# Designing a minibinder for a Peptidase M15A C-terminal domain-containing protein

The target is a Peptidase M15A C-terminal domain-containing protein from Cyanophyceae.

Target sequence: MIPNGHFSWGEATKDGQRIPANKDISQNIIKVAMALEDVREFLGNKPIKIHSWYRPPSINRAVRGASHSRHLVGDAVDFSISGICPLSVYDRLTPWWKGGLGRSPNFTHLDLRGTRARWNY

Starting binder sequence: MSKKEYFKKLMKKDKLLNKLYKKYDKKLSKSQRRKLKFEYYTELLEKSVELDMSEEEVEKLFKEVIKQ

The two are predicted to dock like this:
């Protein structure tokens, strides 16, 4: 994935079980990886755990994801950061991140939508 | 080409590009490293897959990109 980066195609695709449906999804996965590198640097270079990234339609339905979820196109990621409570991650990213952020006690959702969006799970 | 075959090639070229980045890392400025990561990586990856480029062809293209 990103050279000298901290994220892999395995993390984005569940070790190839979730093959990107097209090139646009693969591009979005890379853009999310770039955003995660920026997040990692912004928050002190602590390890990031990927909870969910690319979700094909069947997976998105199984987790009761929204029908227009950005995970369906690889444009979103649910993650947590070692040593930082997910609620604190959300609070620290909120003034900085220009796209979507979702708040949960178990993870932070980040996506690349063109407008600022904030919500609670 | 099937999405499975495409993804297999993508991962192969991704590994090759990361190897080249490591090989040339000492010759890269901080600015060149950032450009390679954020401006050129996607284009290099997709072009190398789409054209089924040899390792030598990919390295030549990589060198041209880091000159920019």
């Amino acid at each position: 994935m990103i050279p000298n980066g901290h994220f892999s195609w395995g993390e984005a695709t569940k070790d190839g079980q979730r093959i990107p449906a097209n090139k646009d999804i693969s591009q979005n996965i890379i853009k999310v990886a770039m955003a995660l590198e920026d997040v990692r640097e912004f928050l002190g270079n602590k390890p990031i755990k990927i909870h969910s990234w690319y979700r094909p339609p069947s997976i998105n339905r199984a987790v009761r994801g929204a029908s227009h979820s950005r995970h369906l196109v690889g444009d979103a990621v649910d993650f947590s950061i070692s040593g930082i409570c997910p609620l604190s991650v959300y609070d620290r990213l909120t003034p900085w991140w220009k796209g979507g952020l979702g708040r949960s006690p178990n993870f932070t959702h980040l996506d690349l939508r063109g407008t600022r969006a904030r919500w609670n799970y | 080409m099937s999405k499975k075959e495409y993804f297999k090639k993508l991962m192969k070229k991704d590994k090759l590009l990361n190897k080249l980045y490591k090989k040339y890392d000492k010759k890269l400025s901080k600015s060149q490293r950032r450009k390679l990561k954020f401006e050129y990586y996607t284009e290099l990856l997709e072009k190398s897959v789409e054209l089924d480029m040899s390792e030598e062809e990919v390295e030549k293209l990589f060198k041209e990109v880091i000159k920019q």

All structures and binding effects here are computed predictions, not experimental measurements.

## Phe38His

For binding to the target, Phe38His is predicted to be very harmful, so the starting design remains the current lead. Histidine still rests against target Met34, but binder Lys37 and Tyr41 lose contact with target Ile2. A smaller, more polar ring probably suits the methionine less well.

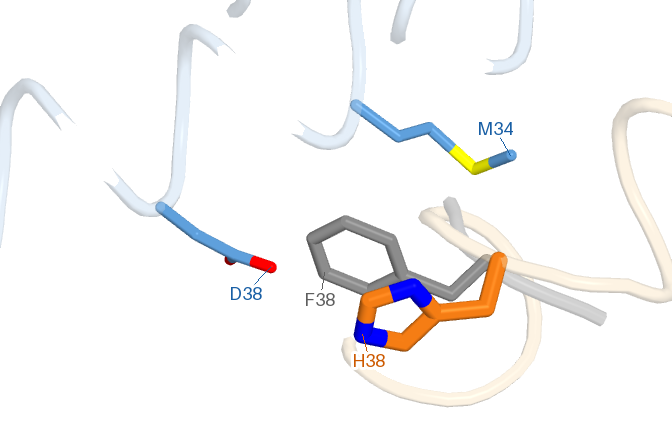
Phe38His beside target Met34 and Asp38, with the old side chain gray, the new one orange and target residues blue. The close-ups each come from a single predicted structure, whose polar contacts are dashed; some don't hold up in repeat predictions, and the text doesn't count them.

## Tyr6Phe/Leu10Val/Phe38Tyr/Glu46Asp

Judged against the current lead, Tyr6Phe/Leu10Val/Phe38Tyr/Glu46Asp confers diminished predicted binding. Each replacement keeps its target partner: Lys23, Trp9, Met34 and Gln27, respectively. Elsewhere, contacts are gained with target Trp9 and Ile30 and lost with Ile19 and Ile2, leaving no clear cause.

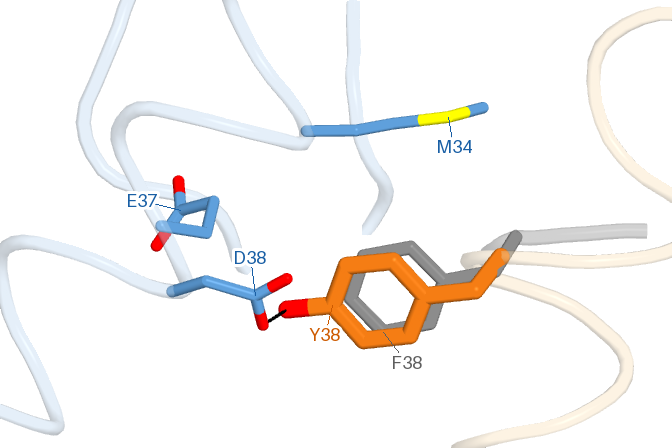
Phe38Tyr beside target Met34, Glu37 and Asp38.

## Phe7Trp/Leu10Phe/Tyr41His

With Phe7Trp/Leu10Phe/Tyr41His, modelled binding suffers. Binder Phe10 still meets target Trp9, but Trp7 loses target Thr13. Binder His41 keeps the hydrogen bond to the target's Met1 backbone while giving up packing against Met1, Ile2 and Pro3, so reduced nonpolar contact may contribute.

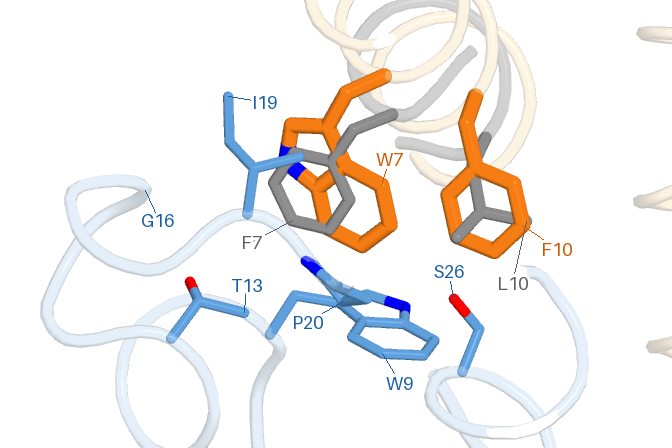
Phe7Trp/Leu10Phe near target Trp9, Thr13, Ile19 and Pro20.

## Lys3Met/Lys4Gly/Tyr21Lys

Predicted binding strength for Lys3Met/Lys4Gly/Tyr21Lys is far lower than for the current lead, and the candidate cannot be placed reliably. The original lysines lie against target Ile19, and binder Tyr21 against target Pro3 and Asn4. Losing that ring could matter, as could putting flexible glycine in a helix.

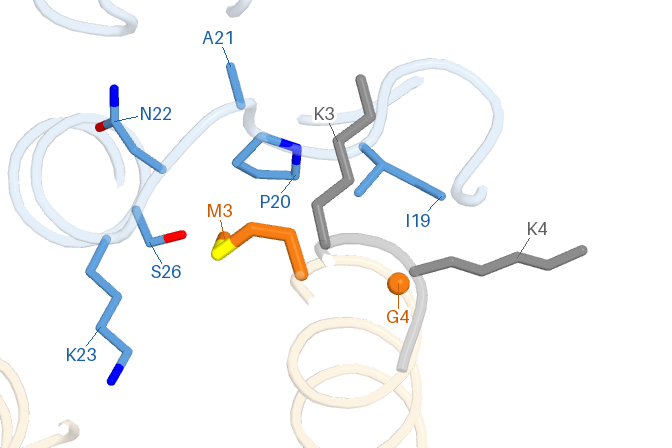
Lys3Met/Lys4Gly with target Ile19, Pro20 and Ala21.

## Tyr21Gln

Binding after Tyr21Gln is expected to be far worse than that of the current lead. This replacement alone leaves the binding arrangement uncertain. The tyrosine probably gives target Pro3 and Asn4 a broad, flat surface that glutamine cannot supply; aromatic rings often pair well with proline.

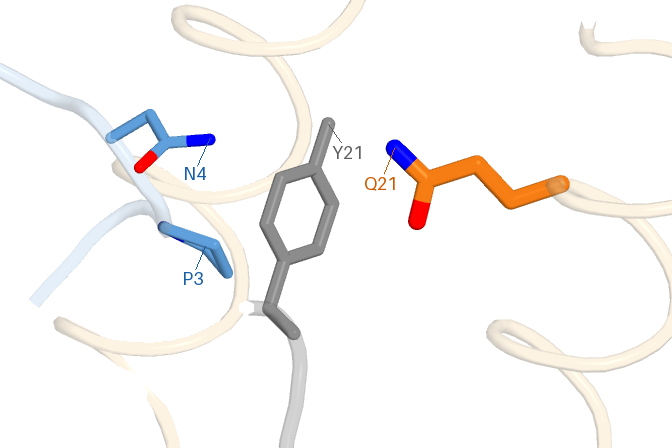
Tyr21Gln overlaid on the current lead's pose, near target Pro3 and Asn4.

## Tyr6Trp/Tyr21Met/Tyr41Phe/Glu46Leu

Against the current lead, Tyr6Trp/Tyr21Met/Tyr41Phe/Glu46Leu loses heavily on predicted affinity. Binder Trp6 leaves target Lys23 and only grazes Ser26, while binder Met21 loses target Asn4. The nonpolar side chains at binder positions 41 and 46 forfeit hydrogen bonds to the target's Met1 backbone and Gln27. No single loss can be assigned the blame.

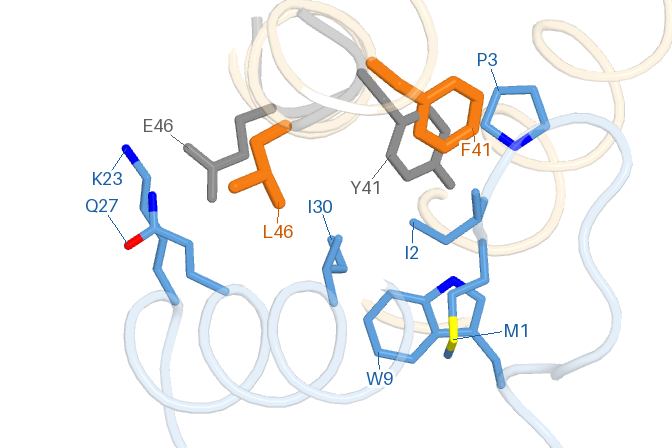
Tyr41Phe/Glu46Leu near target Met1, Pro3, Gln27 and Ile30.

## Lys4Glu

For binding to the target, Lys4Glu is predicted to be beneficial, and this candidate becomes the current lead. Glutamate lies against target Ile19 just as lysine does, so the contacts do not explain the gain. One possibility is reduced charge repulsion within the lysine-rich first helix.

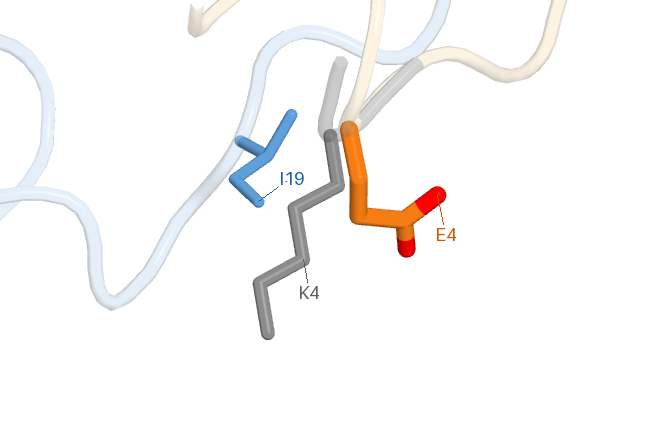
Lys4Glu beside target Ile19.

## Phe7Tyr/Lys37Arg/Glu46Gln

Judged against the current lead, Phe7Tyr/Lys37Arg/Glu46Gln confers improved computed binding and is carried forward. Binder Tyr7, with its added hydroxyl, hydrogen-bonds to target Thr13 and trades contact with Trp9 for Gly16. Binder Arg37 adds hydrogen bonds to the target backbone at Pro3 and Asn4, plus a salt bridge to target Glu37. Its branched guanidinium group is well suited to engaging several partners.

Together, these gains appear to outweigh the hydrogen bonds lost between binder position 46 and target Gln27, and between binder Asp14 and target Met1.

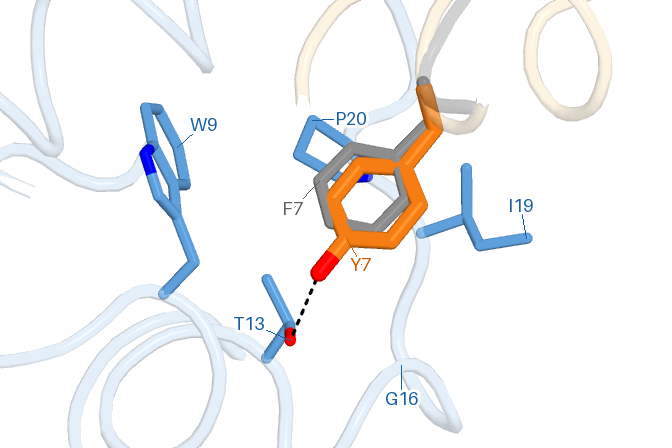
Phe7Tyr among target Trp9, Thr13, Gly16, Ile19 and Pro20.

## Met11Ile/Asp14Met/Glu50Gln

With Met11Ile/Asp14Met/Glu50Gln, predicted binding suffers badly, and no dependable complex emerges. In the current lead, Met11 and Asp14 touch target Trp9, while Glu50 forms a salt bridge with target Lys23. Disturbed packing or the missing charge could be responsible.

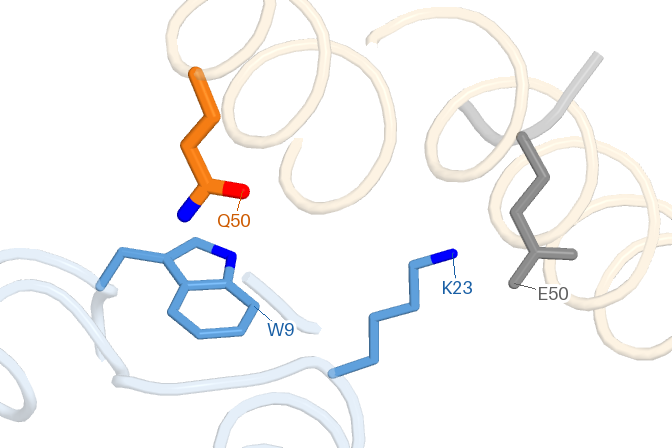
Glu50Gln overlaid on the current lead's pose, with target Trp9 and Lys23.

## Asp14Asn

Modelled binding strength for Asp14Asn is lower than for the current lead. The neutral amide keeps contact with target Trp9 and adds Met1, so the contacts do not account for the decline.

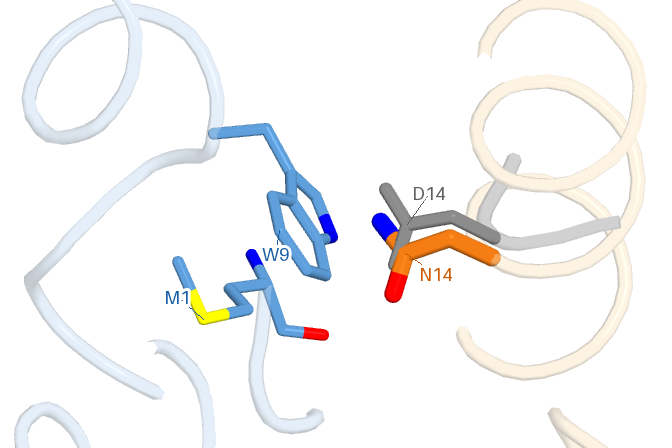
Asp14Asn beside target Met1 and Trp9.

## Glu4Phe/Tyr6Ile/Tyr41Phe

Binding after Glu4Phe/Tyr6Ile/Tyr41Phe is predicted to be much worse than that of the current lead. Binder Phe4 retains target Ile19, but Ile6 loses target Lys23. Lacking a hydroxyl, binder Phe41 gives up hydrogen bonds to target Met1 and Trp9 and sits against Ser26, Gln27 and Ile30. Binder Asn18 and Arg37 also lose bonds to the target backbone, while Asp14 and Tyr40 gain contacts, suggesting a rearranged interface.

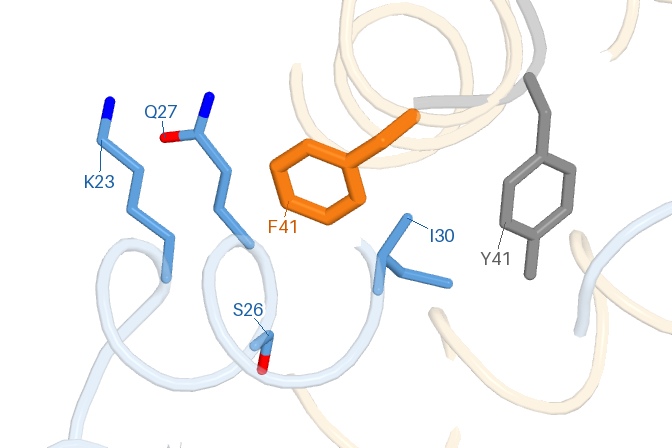
Tyr41Phe near target Ser26, Gln27 and Ile30, with the old binder overlaid on the new pose.

## Asp14Asn/Asp25Glu/Thr42Ile/Gln46Leu

Against the current lead, Asp14Asn/Asp25Glu/Thr42Ile/Gln46Leu wins on predicted affinity and takes its place. Where threonine only skims the target helix, binder Ile42 nestles against target Gln27, Ile30, Lys31 and Met34. Binder Leu46 settles onto target Gln27, and the longer Glu25 reaches target Asn4 with a hydrogen bond.

These gains plausibly offset the loss of binder Arg37's salt bridge and some Tyr41 packing. Binder Asn14, now touching target Met1 instead of Trp9, is unfavorable when introduced alone and may simply be carried along.

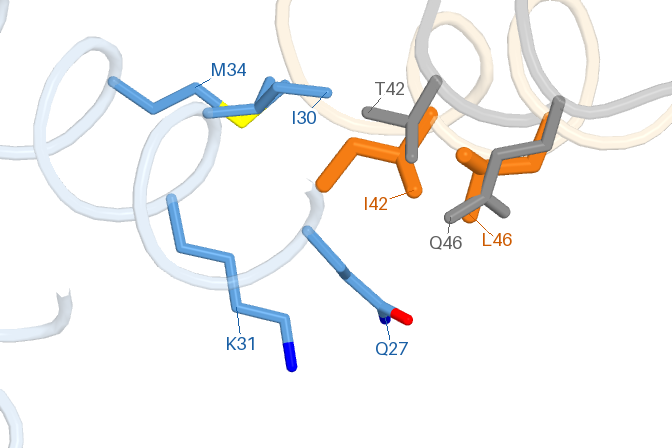
Thr42Ile/Gln46Leu beside target Gln27, Ile30, Lys31 and Met34.

## Leu10Ile/Lys13Ala/Arg37Lys

For binding to the target, Leu10Ile/Lys13Ala/Arg37Lys is computed to be very harmful. Binder Ile10 still meets target Trp9, and position 13 has no stable partner before or after. Binder Lys37 keeps the positive charge but loses the backbone hydrogen bonds to target Pro3 and Asn4, and binder Glu25 also releases Asn4. New contacts from binder Arg34 and Tyr41 apparently do not compensate.

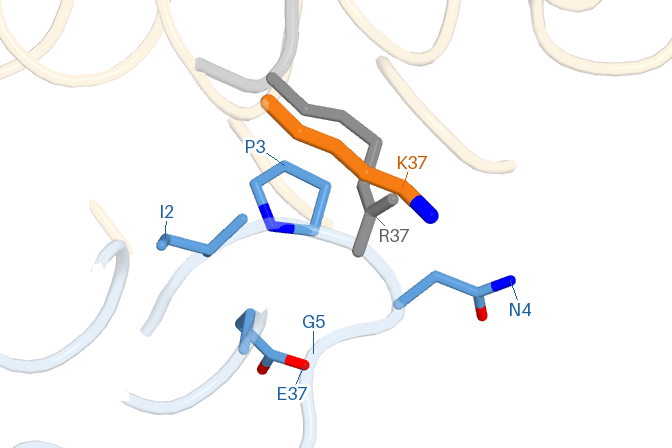
Arg37Lys near target Ile2, Pro3, Asn4 and Glu37.

## Asn18Gln/Arg37Lys/Phe38Gly

Judged against the current lead, Asn18Gln/Arg37Lys/Phe38Gly confers diminished predicted binding. Binder Gln18 adds a backbone hydrogen bond to target Ile2, but Lys37 again lacks arginine's bonds. Glycine at binder position 38 removes the ring that covers target Met34 and Glu37, probably adding to the cost.

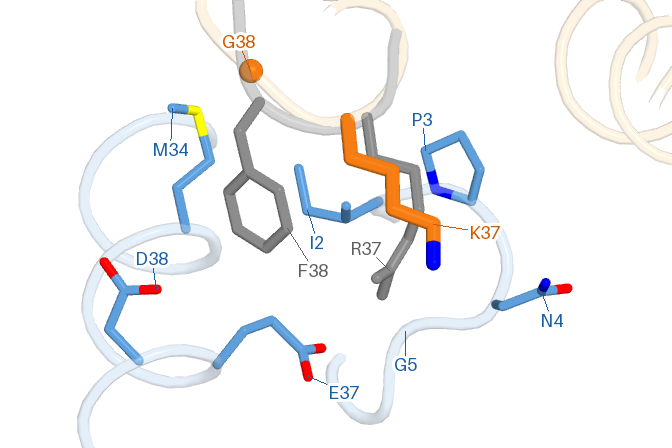
Arg37Lys/Phe38Gly near target Pro3, Asn4, Met34 and Glu37.

## Tyr7Phe/Leu10Ile/Met11Leu/Asp52Asn

With Tyr7Phe/Leu10Ile/Met11Leu/Asp52Asn, expected binding suffers severely, and the binder's placement is uncertain. Phenylalanine cannot reproduce binder Tyr7's hydrogen bond to target Thr13, and the replacements at 10 and 11 reshape the surface facing target Trp9. Either could matter; binder Asp52 lies in a loop without a lasting target contact.

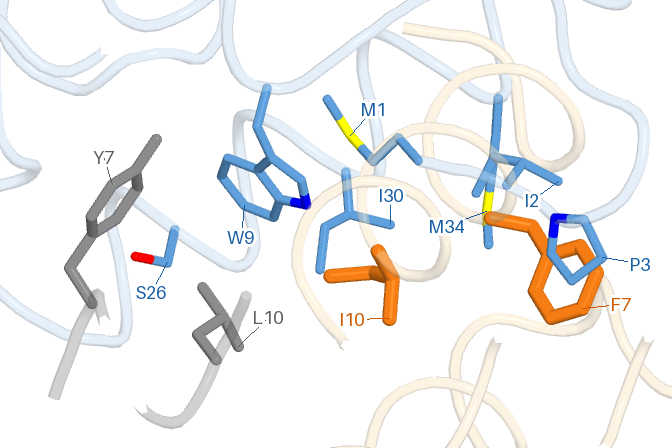
Tyr7Phe/Leu10Ile overlaid on the current lead's pose, with target residues including Trp9, Ser26 and Ile30.

## Tyr24Asn

Predicted binding strength for Tyr24Asn is far lower than for the current lead, with no trustworthy docked structure. Binder Tyr24 has no persistent target contact, so the effect may be indirect. Its ring may support the binder's fold, and asparagine is also a poor helix former.

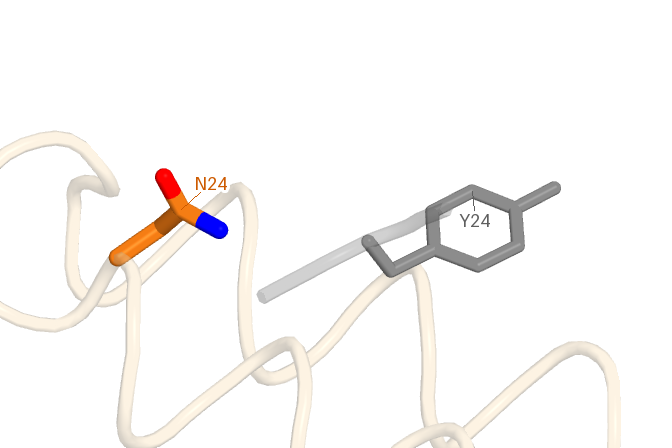
Tyr24Asn overlaid on the current lead's pose, with no target residue near enough to show.

## Tyr6His/Met11Trp/Arg37Lys/Phe38Met

Modelled binding after Tyr6His/Met11Trp/Arg37Lys/Phe38Met is worse than that of the current lead. Binder His6 gains a hydrogen bond to target Ser26, and Asn14 bonds to target Met1 and Trp9. However, the bulky binder Trp11 only brushes target Trp9, Lys37 lacks arginine's backbone bonds, and Met38 loses target Glu37. The losses seem to dominate.

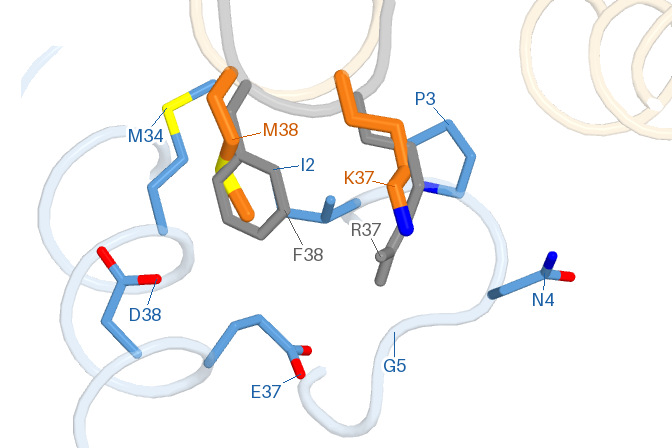
Arg37Lys/Phe38Met near target Pro3, Asn4, Met34 and Glu37.

## Leu10Lys/Ile42Thr/Leu45Arg

Against the current lead, Leu10Lys/Ile42Thr/Leu45Arg loses by a wide margin on predicted affinity and yields no reliable pose. Charged side chains replace leucines near target Trp9 and Ile30, while binder position 42 becomes smaller and more polar. These changes probably suit that nonpolar target surface poorly.

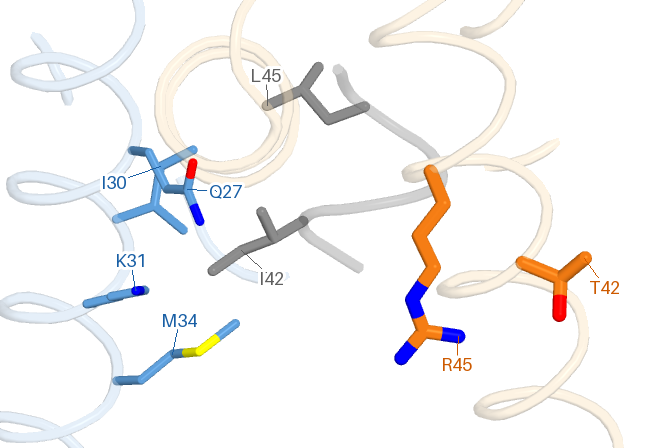
Ile42Thr/Leu45Arg overlaid on the current lead's pose, near target Gln27, Ile30, Lys31 and Met34.

## Arg37Leu/Tyr41Met/Ile42Asn

For binding to the target, Arg37Leu/Tyr41Met/Ile42Asn is predicted to be very harmful. Binder Leu37 and Met41 touch target Pro3 but lack their predecessors' hydrogen bonds to the target backbone, and Asn42 retains only target Ile30. New contacts from binder Tyr7 and Asn14 appear insufficient to make up the difference.

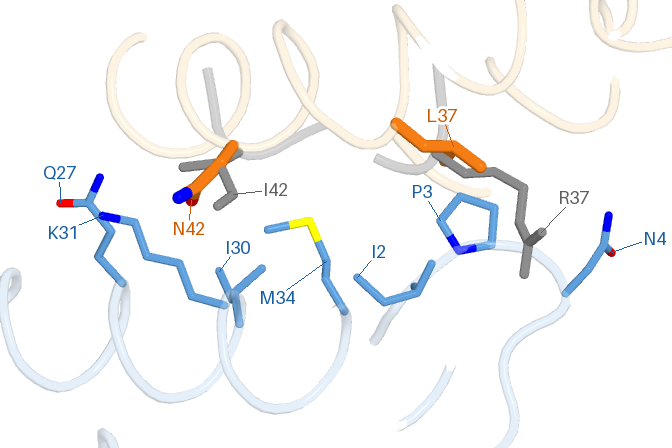
Arg37Leu/Ile42Asn near target Pro3, Asn4, Ile30 and Met34.

## What this target wants from a binder

The best design carries Lys4Glu/Phe7Tyr/Asp14Asn/Asp25Glu/Lys37Arg/Thr42Ile/Glu46Leu. It is predicted to bind far better than the start, with a confidently modelled interface.

Final binder sequence: MSKEEYYKKLMKKNKLLNKLYKKYEKKLSKSQRRKLRFEYYIELLLKSVELDMSEEEVEKLFKEVIKQ

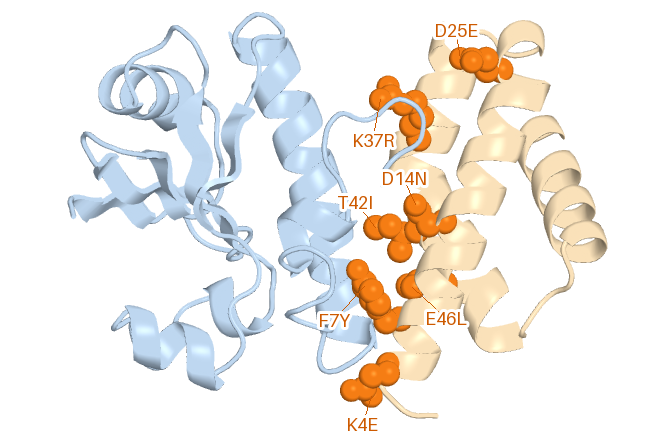
The final complex, with the target pale blue, the binder pale orange and side chains that differ from the start as orange spheres.

Along the target's Met1 to Asn4 loop, the predictions favor hydrogen-bonding side chains combined with aromatic packing, supplied by binder Asn18, Tyr21, Glu25, Arg37 and Tyr41. On the target helix spanning Gln27 to Met34, they favor hydrophobic groups: binder Phe38, Ile42 and Leu46. Binder Leu10 and Met11 give target Trp9 nonpolar cover, while Tyr7 bonds to target Thr13 and lies against Ile19 and Pro20. Binder Arg34 and Glu50 offer complementary charges to target Asp38 and Lys23.

The clearest evidence comes from single replacements, where the predictions favor glutamate over lysine at binder position 4 and disfavor Tyr21Gln, Tyr24Asn, Phe38His and Asp14Asn on its own. Grouped replacements suggest, less certainly, avoiding lysine or leucine at 37, loss of the tyrosine at 41, and added charge at 10 and 45. Even conservative replacements, or those without direct target contact, can lower predicted affinity.